# Substitutions in a minibinder against a Thermoplasmata TrmB domain protein

The binder covered a largely hydrophobic surface on a TrmB N-terminal domain-containing transcription regulator from Thermoplasmata. This surface joined the target's first helices to a long later helix, with charged residues along its edge.

Target sequence: MFTWIFGENPFVKVLDFMTDHLDYDYSVSDIAEYSEVSRPSVYRVLPALLEKGIIAKTREVGNSTMYKLDTGNSVVRQMLKFDFELSRLIAESEKVPQATVQKTSAKKNARPQTRHSGVATFS

Starting binder, 63 residues: SYERSRERAIEALLNLLRAMKENGFLPTAEMLRNPQRRFGVLKEVAAIFDMSEEEALRIIRAQ

The two are predicted to dock like this:
């Protein structure tokens, strides 16, 4: 959703993923896979996201640090509010001829499927 | 209603852009100057808000 307005750069792609899946924490590998950016790119944007308080470290799992959207941050709150209002508008616009169906509302708070990096699917 | 939801969504977008600018957050009007990022998917935003793509871009860039 945010990539539509703000562009397809790693920074915005990571934000778009995190706001669509706000209830869970994710490793760098998870973020890279689901945001469709390289791991080096995720490592490049993480410091700014942490410094601005957009994301926060939650825990360590093995050698992996986990990160989650910080819903207490004012920018994050505005991102979530916009995403909610836009999703509601799309739902009320039943005859909108667009490819961006209401797929975001049902998946927003669900943990993404643990697909294995685009290799053979487990199903 | 649709009209009320449209106004709320536009207001929410403007509030987001303002918060981003005030916090020095990168997604700004400058990023929206990249035409390859805005054409296909920005059309959907313009259609949702019932405005031209140029007007949608001007609103976003004005923040």
């Amino acid at each position: 959703m945010f990539t539509w307005i703000f562009g397809e750069n790693p920074f915005v792609k990571v934000l778009d993923f995190m706001t669509d899946h706000l209830d869970y924490d994710y490793s760098v590998s998870d973020i890279a896979e689901y945001s469709e950016v390289s791991r080096p790119s995720v490592y490049r944007v993480l410091p700014a996201l942490l410094e601005k308080g957009i994301i926060a470290k939650t825990r360590e799992v093995g050698n992996s640090t986990m990160y989650k959207l910080d819903t207490g941050n004012s920018v994050v709150r505005q991102m979530l509010k916009f995403d909610f209002e836009l999703s509601r508008l799309i739902a009320e616009s039943e005859k909108v001829p667009q490819a961006t169906v209401q797929k975001t509302s049902a998946k927003k708070n669900a943990r993404p499927q643990t697909r294995h990096s685009g290799v053979a699917t487990f199903s | 209603s649709y009209e009320r939801s449209r106004e709320r969504a536009i207001e929410a977008l403007l509030n987001l852009l303002r918060a981003m600018k005030e916090n020095g957050f990168l997604p700004t009007a400058e990023m929206l100057r990249n035409p390859q990022r805005r054409f296909g998917v920005l059309k959907e935003v313009a259609a949702i808000f019932d405005m031209s793509e140029e007007e949608a871009l001007r609103i976003i860039r004005a923040q």

Binder helix 1 lay along the target from Val75 to Ser93, binder Phe25 met target Phe11, Leu15, Leu49 and Ile54, and helices 2 and 3 reached target Ile5 and Phe6. All structures and effects on binding were computed, not measured. Each mutant was made from and compared with the running best, initially the starting binder. Substitutions always refer to the binder.

## Leu13Lys + Leu32Val + Leu42Met

Leu13Lys + Leu32Val + Leu42Met was predicted to impair binding. In helix 1, Lys13 kept leucine's contact with target Phe82 and reached Phe6, but the binder shifted and its Leu17 left target Phe6. A charge between aromatic rings may have been costly. Positions 32 and 42 made no persistent target contact.

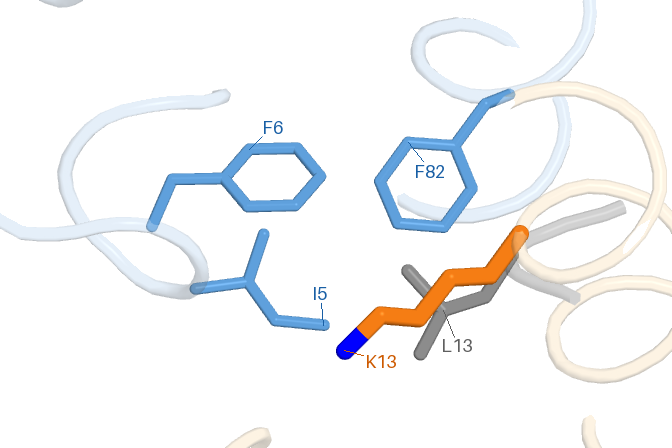
Leu13Lys near target Ile5, Phe6 and Phe82, with the old side chain gray, the new one orange and target residues blue. Throughout, dashed lines are the polar contacts of just the one model drawn; only those that persist from model to model count as bonds in the text.

## Ser1Pro + Leu13Ala

Ser1Pro + Leu13Ala scored far below the running best and yielded no reliable binding arrangement. Ser1 had only grazed target Glu92, so removing leucine's hydrophobic bulk from target Phe82 was the likelier cause.

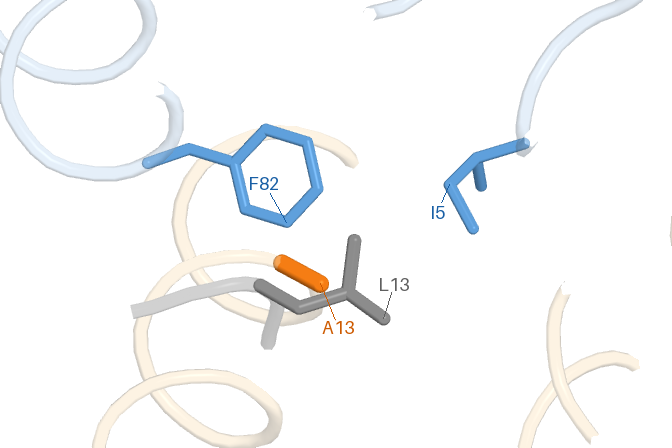
Leu13Ala near target Ile5 and Phe82.

## Leu26Gly + Arg37Lys

With Leu26Gly + Arg37Lys, predicted binding was essentially unchanged, and the pair was not retained. Position 26 made no lasting target contact either way. In helix 3, Lys37 lost arginine's contact with target Asn9, while binder Phe25 gained target Lys52.

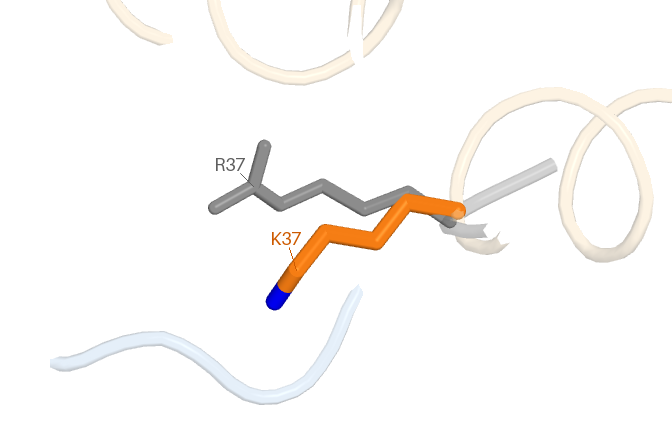
Arg37Lys, with the old binder laid onto the new pose and no target residue close enough to draw.

## Asn23Ala + Glu44Asn

Asn23Ala + Glu44Asn was predicted to improve binding and became the running best. Glu44 in helix 3 had hardly reached target Trp4; Asn44 rested against it and hydrogen-bonded to the backbone of Trp4 and Ile5, plausibly anchoring the helix. Ala23 gave up target Val75 but kept a backbone hydrogen bond with target Lys52. Binder Ile48 and Phe49 gained target Trp4 and Leu86, respectively.

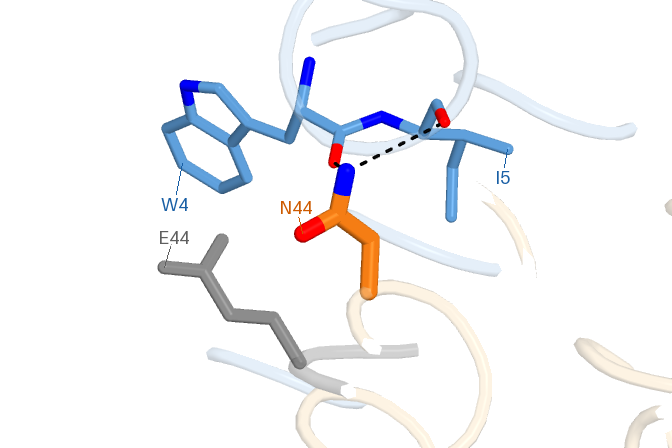
Glu44Asn near target Trp4 and Ile5, with the old binder laid onto the new pose.

## Ser5Ala + Ala9Tyr + Ala19Leu

Predicted binding fell sharply with Ser5Ala + Ala9Tyr + Ala19Leu, and the binder could not be placed with confidence. Ser5 had hydrogen-bonded to target Glu92. Ala9 had fitted against target Glu85 and Leu89, and Ala19 against Val75 and Gln78, so larger side chains may have pushed helix 1 away.

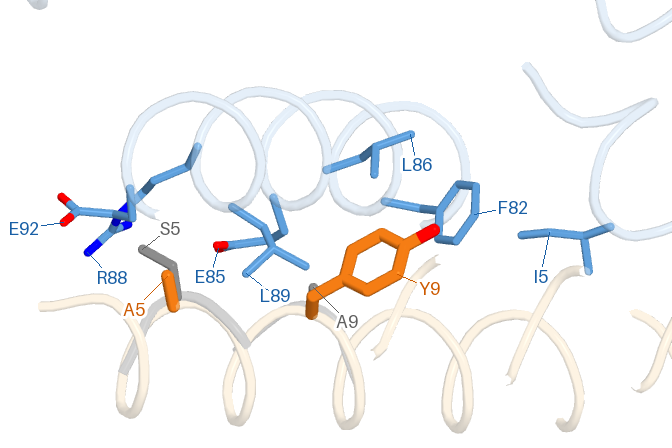
Ala9Tyr and Ser5Ala near target Phe82, Glu85, Leu86, Leu89 and Glu92.

## Ser5Phe + Leu16Val

Ser5Phe + Leu16Val scored about level with the running best and was not kept. Phe5 traded the hydrogen bond to target Glu92 for packing against Arg88, Leu89 and Glu92. Val16 retained target Gln78, Met79 and Phe82, while binder Met20 gained target Val75 and Met79, possibly offsetting the smaller side chain.

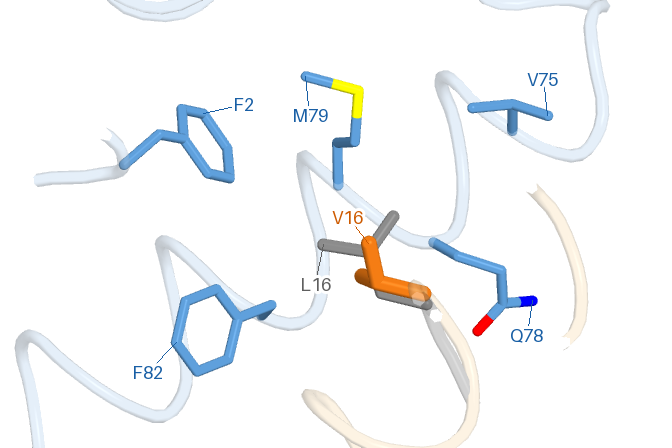
Leu16Val near target Phe2, Val75, Gln78, Met79 and Phe82.

## Ala9Asn + Asn44Phe

Ala9Asn + Asn44Phe was predicted to destabilize the complex greatly, leaving its arrangement uncertain. Phenylalanine could not reproduce the hydrogen bonds from Asn44 to the target backbone, and Asn9 brought a larger, polar group to the site beside target Leu89. Either could have been responsible.

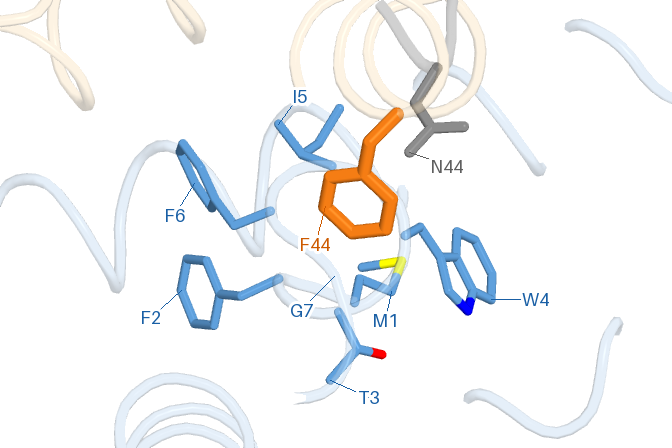
Asn44Phe near target Trp4, Ile5 and Phe6, with the mutant laid onto the earlier design's pose.

## Arg6Glu + Ala9Thr

Arg6Glu + Ala9Thr reduced predicted binding. Position 6 stayed at the fringe of target Leu89. Thr9 added contacts with target Phe82 and Leu86 and a hydrogen bond to the Glu85 backbone, but binder Phe49 lost target Leu86. The branched threonine may have crowded its neighbor out.

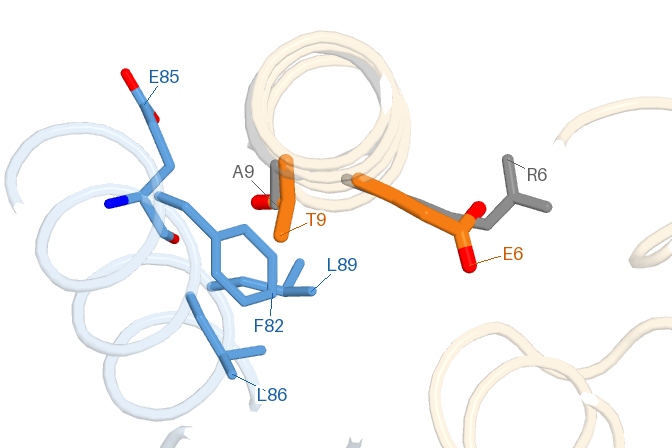
Ala9Thr and Arg6Glu near target Phe82, Glu85, Leu86 and Leu89.

## Tyr2Phe + Arg8Glu

Tyr2Phe + Arg8Glu scored below the running best. Phe2 preserved tyrosine's packing against target Leu89 and Ser93. Arg8 had formed a salt bridge with target Glu85 while lying near Arg88; Glu8 paired with Arg88 instead and faced the like charge of Glu85, perhaps a poorer bargain.

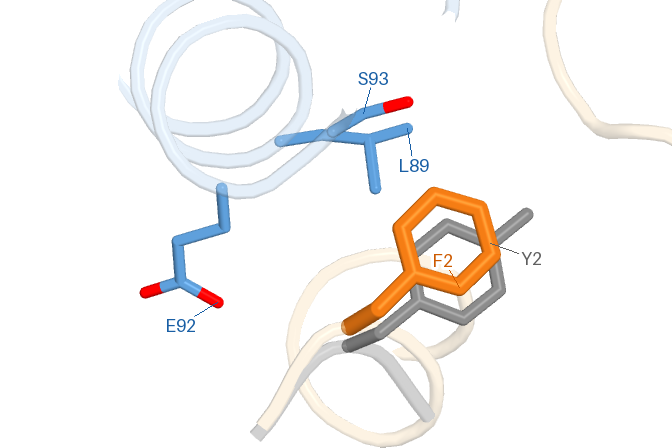
Tyr2Phe near target Leu89, Glu92 and Ser93.

## Ser1Tyr + Arg8Tyr

Ser1Tyr + Arg8Tyr was predicted to impair binding severely. Tyr1 remained as peripheral to target Glu92 as serine had been. Tyr8 only brushed target Glu85 and Arg88, so losing both arginine's packing and its salt bridge probably contributed.

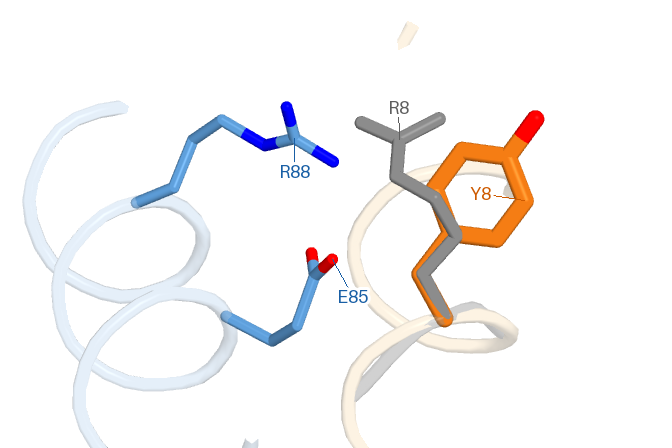
Arg8Tyr near target Glu85 and Arg88.

## Ala19Ser + Pro27Glu + Asn44Asp

Predicted binding was reduced by Ala19Ser + Pro27Glu + Asn44Asp. Ser19 kept alanine's contacts, but Glu27 in helix 2 lost proline's packing against target Phe11. Asp44 still touched target Trp4 but lacked the hydrogen bonds to the backbone, suggesting that asparagine's amide, which can donate such bonds, mattered beyond its shape.

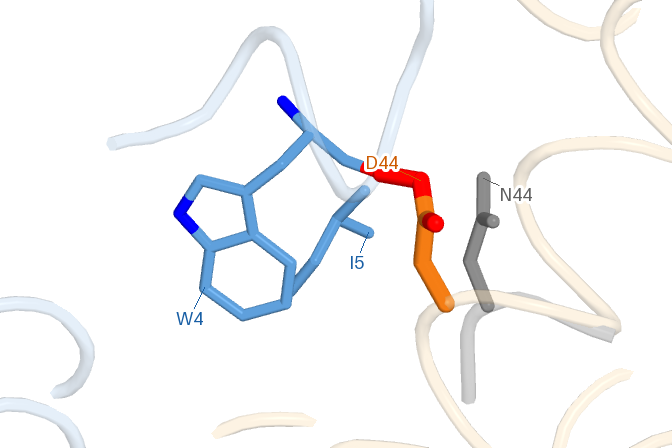
Asn44Asp near target Trp4 and Ile5.

## Leu13Ala + Asn15Lys + Phe49Asp

Leu13Ala + Asn15Lys + Phe49Asp scored far below the running best. Ala13 still touched target Phe82, and position 15 stayed marginal to target Gln78. In helix 3, Asp49 abandoned phenylalanine's contacts with target Leu86 and Leu89, as expected for a carboxylate facing leucines. The binder shifted, and its Asn44 lost target Trp4.

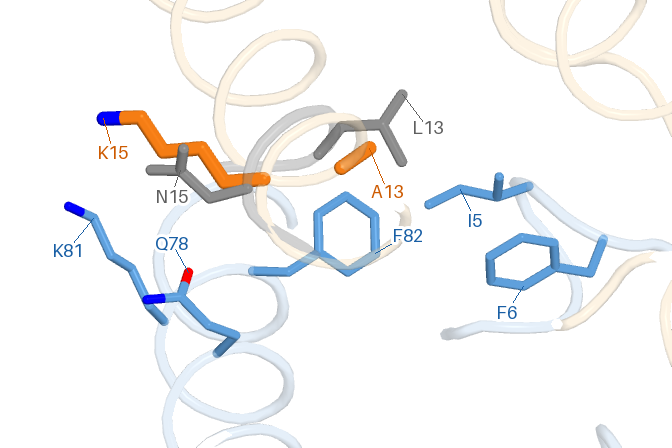
Leu13Ala and Asn15Lys near target Ile5, Phe6, Gln78, Lys81 and Phe82.

## Met20Leu + Val41Ile + Val45Ile

Met20Leu + Val41Ile + Val45Ile was predicted to stabilize the complex and was carried forward. Leu20 and Ile41 turned glancing contacts into packing against target Val75 and Phe6, respectively, while Ile45 stayed on target Ile5. Binder Met31 also reached target Val12. Together, these conservative changes probably filled the hydrophobic interface more closely.

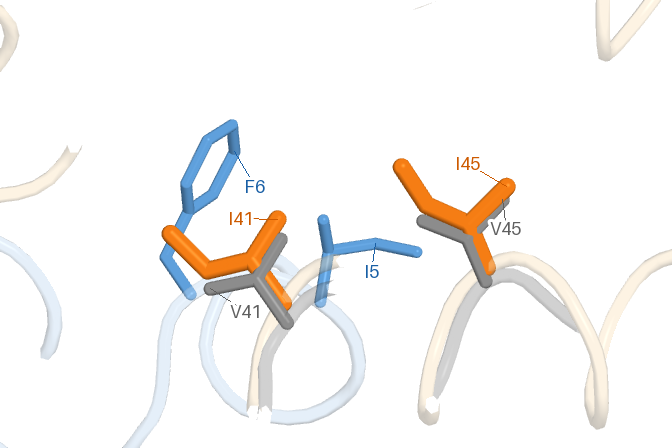
Val41Ile and Val45Ile near target Ile5 and Phe6.

## Ala19Met + Ala23Asp

Ala19Met + Ala23Asp lowered predicted binding. Met19 exchanged target Val75 for Ser74, and Asp23 touched Val75 but lost the backbone hydrogen bond with target Lys52. Binder Leu20 and Phe25 lost target Val75 and Ala48, respectively, suggesting that the added bulk unseated this end of helix 1.

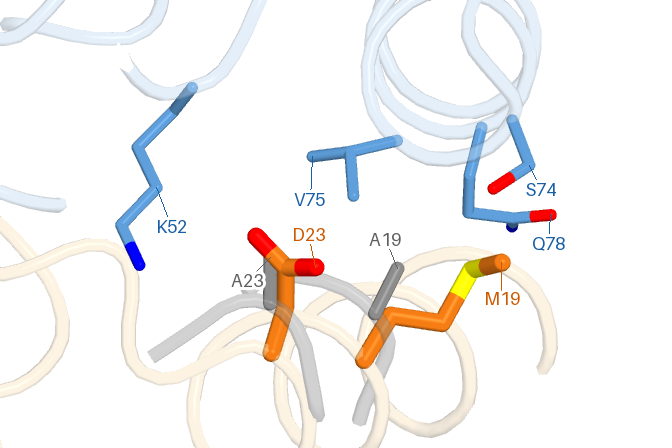
Ala19Met and Ala23Asp near target Lys52, Ser74, Val75 and Gln78.

## Ala19Glu + Phe49Met

A large drop in predicted binding followed Ala19Glu + Phe49Met. Glu19 gained a hydrogen bond to target Ser74, but binder Leu20 again left target Val75. Met49 kept target Phe82 and lost Leu86 and Leu89, suggesting that a flexible hydrophobic chain could not replace the broad ring.

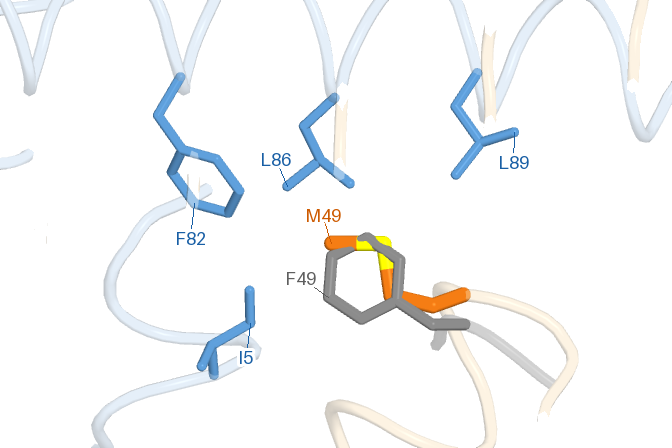
Phe49Met near target Ile5, Phe82, Leu86 and Leu89.

## Leu16Ile + Ile45Val

Leu16Ile + Ile45Val was predicted to destabilize the complex markedly. Ile16 kept target Gln78, Met79 and Phe82 while exchanging Phe2 for Phe6, and Val45 still met target Ile5. Binder Pro27 and Met31 lost target Phe11 and Val12, respectively. Valine had been tolerated at both positions earlier, and the contacts did not readily explain so large a drop.

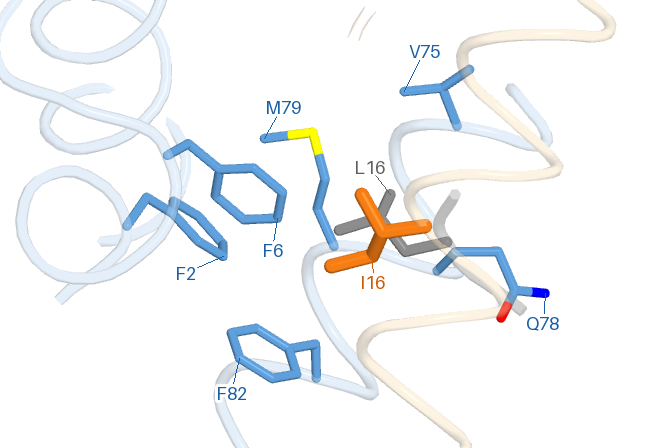
Leu16Ile near target Phe2, Phe6, Val75, Gln78, Met79 and Phe82.

## Leu14Lys + Thr28Phe

Leu14Lys + Thr28Phe scored above the running best and replaced it. Neither original residue had a persistent target contact, nor did Lys14. Phe28 in helix 2 packed against target Phe6, making this aromatic pairing the likelier source of the gain, although it was not tested alone.

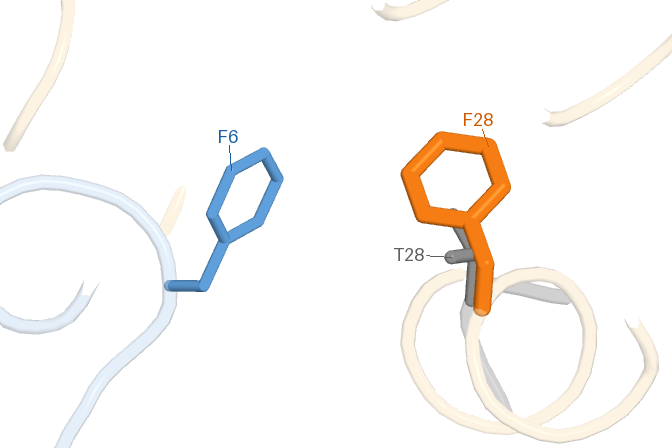
Thr28Phe near target Phe6.

## Arg8Val + Phe28Leu + Asn44Thr

Predicted binding was greatly reduced by Arg8Val + Phe28Leu + Asn44Thr. Val8 touched target Glu85 without a salt bridge, and Leu28 left target Phe6, only skimming Val12. Thr44 kept target Ile5 but lost Trp4 and the hydrogen bonds to the backbone. These simultaneous losses could not be weighed separately.

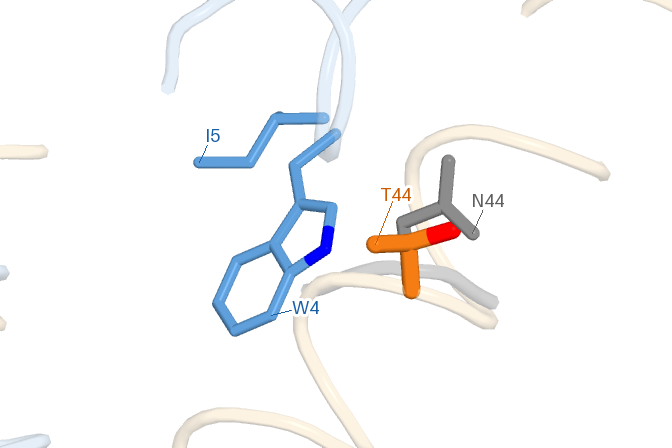
Asn44Thr near target Trp4 and Ile5.

## The final design and the target's preferences

The best design combined Leu14Lys + Met20Leu + Asn23Ala + Thr28Phe + Val41Ile + Glu44Asn + Val45Ile. It scored far above the starting binder, with a confidently predicted interface.

Final binder: SYERSRERAIEALKNLLRALKEAGFLPFAEMLRNPQRRFGILKNIAAIFDMSEEEALRIIRAQ

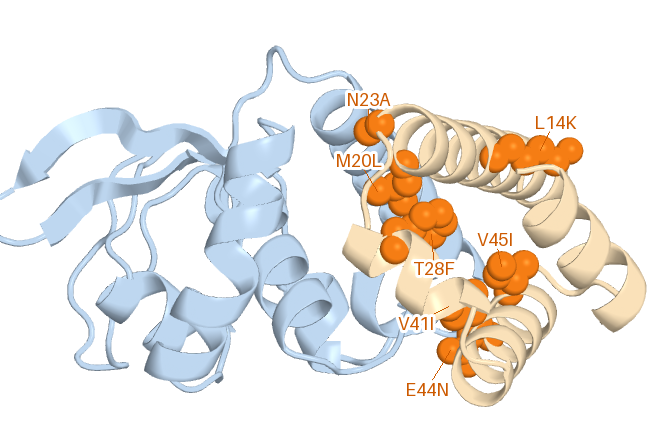
The final complex, with the target pale blue, the binder pale orange and side chains differing from the start as orange spheres.

Because substitutions came in groups, preferences at single positions remained inferences. The predictions favored hydrophobic coverage of target Ile5 and Phe6 by binder Phe28, Ile41 and Ile45, with Asn44 hydrogen-bonding to the adjacent target backbone. Binder Phe25 and Pro27 covered target Phe11, though Phe25 was never varied.

Along the long target helix, the predictions favored leucines at binder positions 13, 16 and 20, the Phe49 ring across target Phe82, Leu86 and Leu89, and Arg8 paired with target Glu85. Alanine suited binder positions 9 and 19, where every mutant with a larger residue scored lower, even when it added a hydrogen bond. The predictions argued against enlarging those alanines, shrinking or charging Leu13, replacing the Phe49 ring, or giving up Arg8 or the Asn44 amide.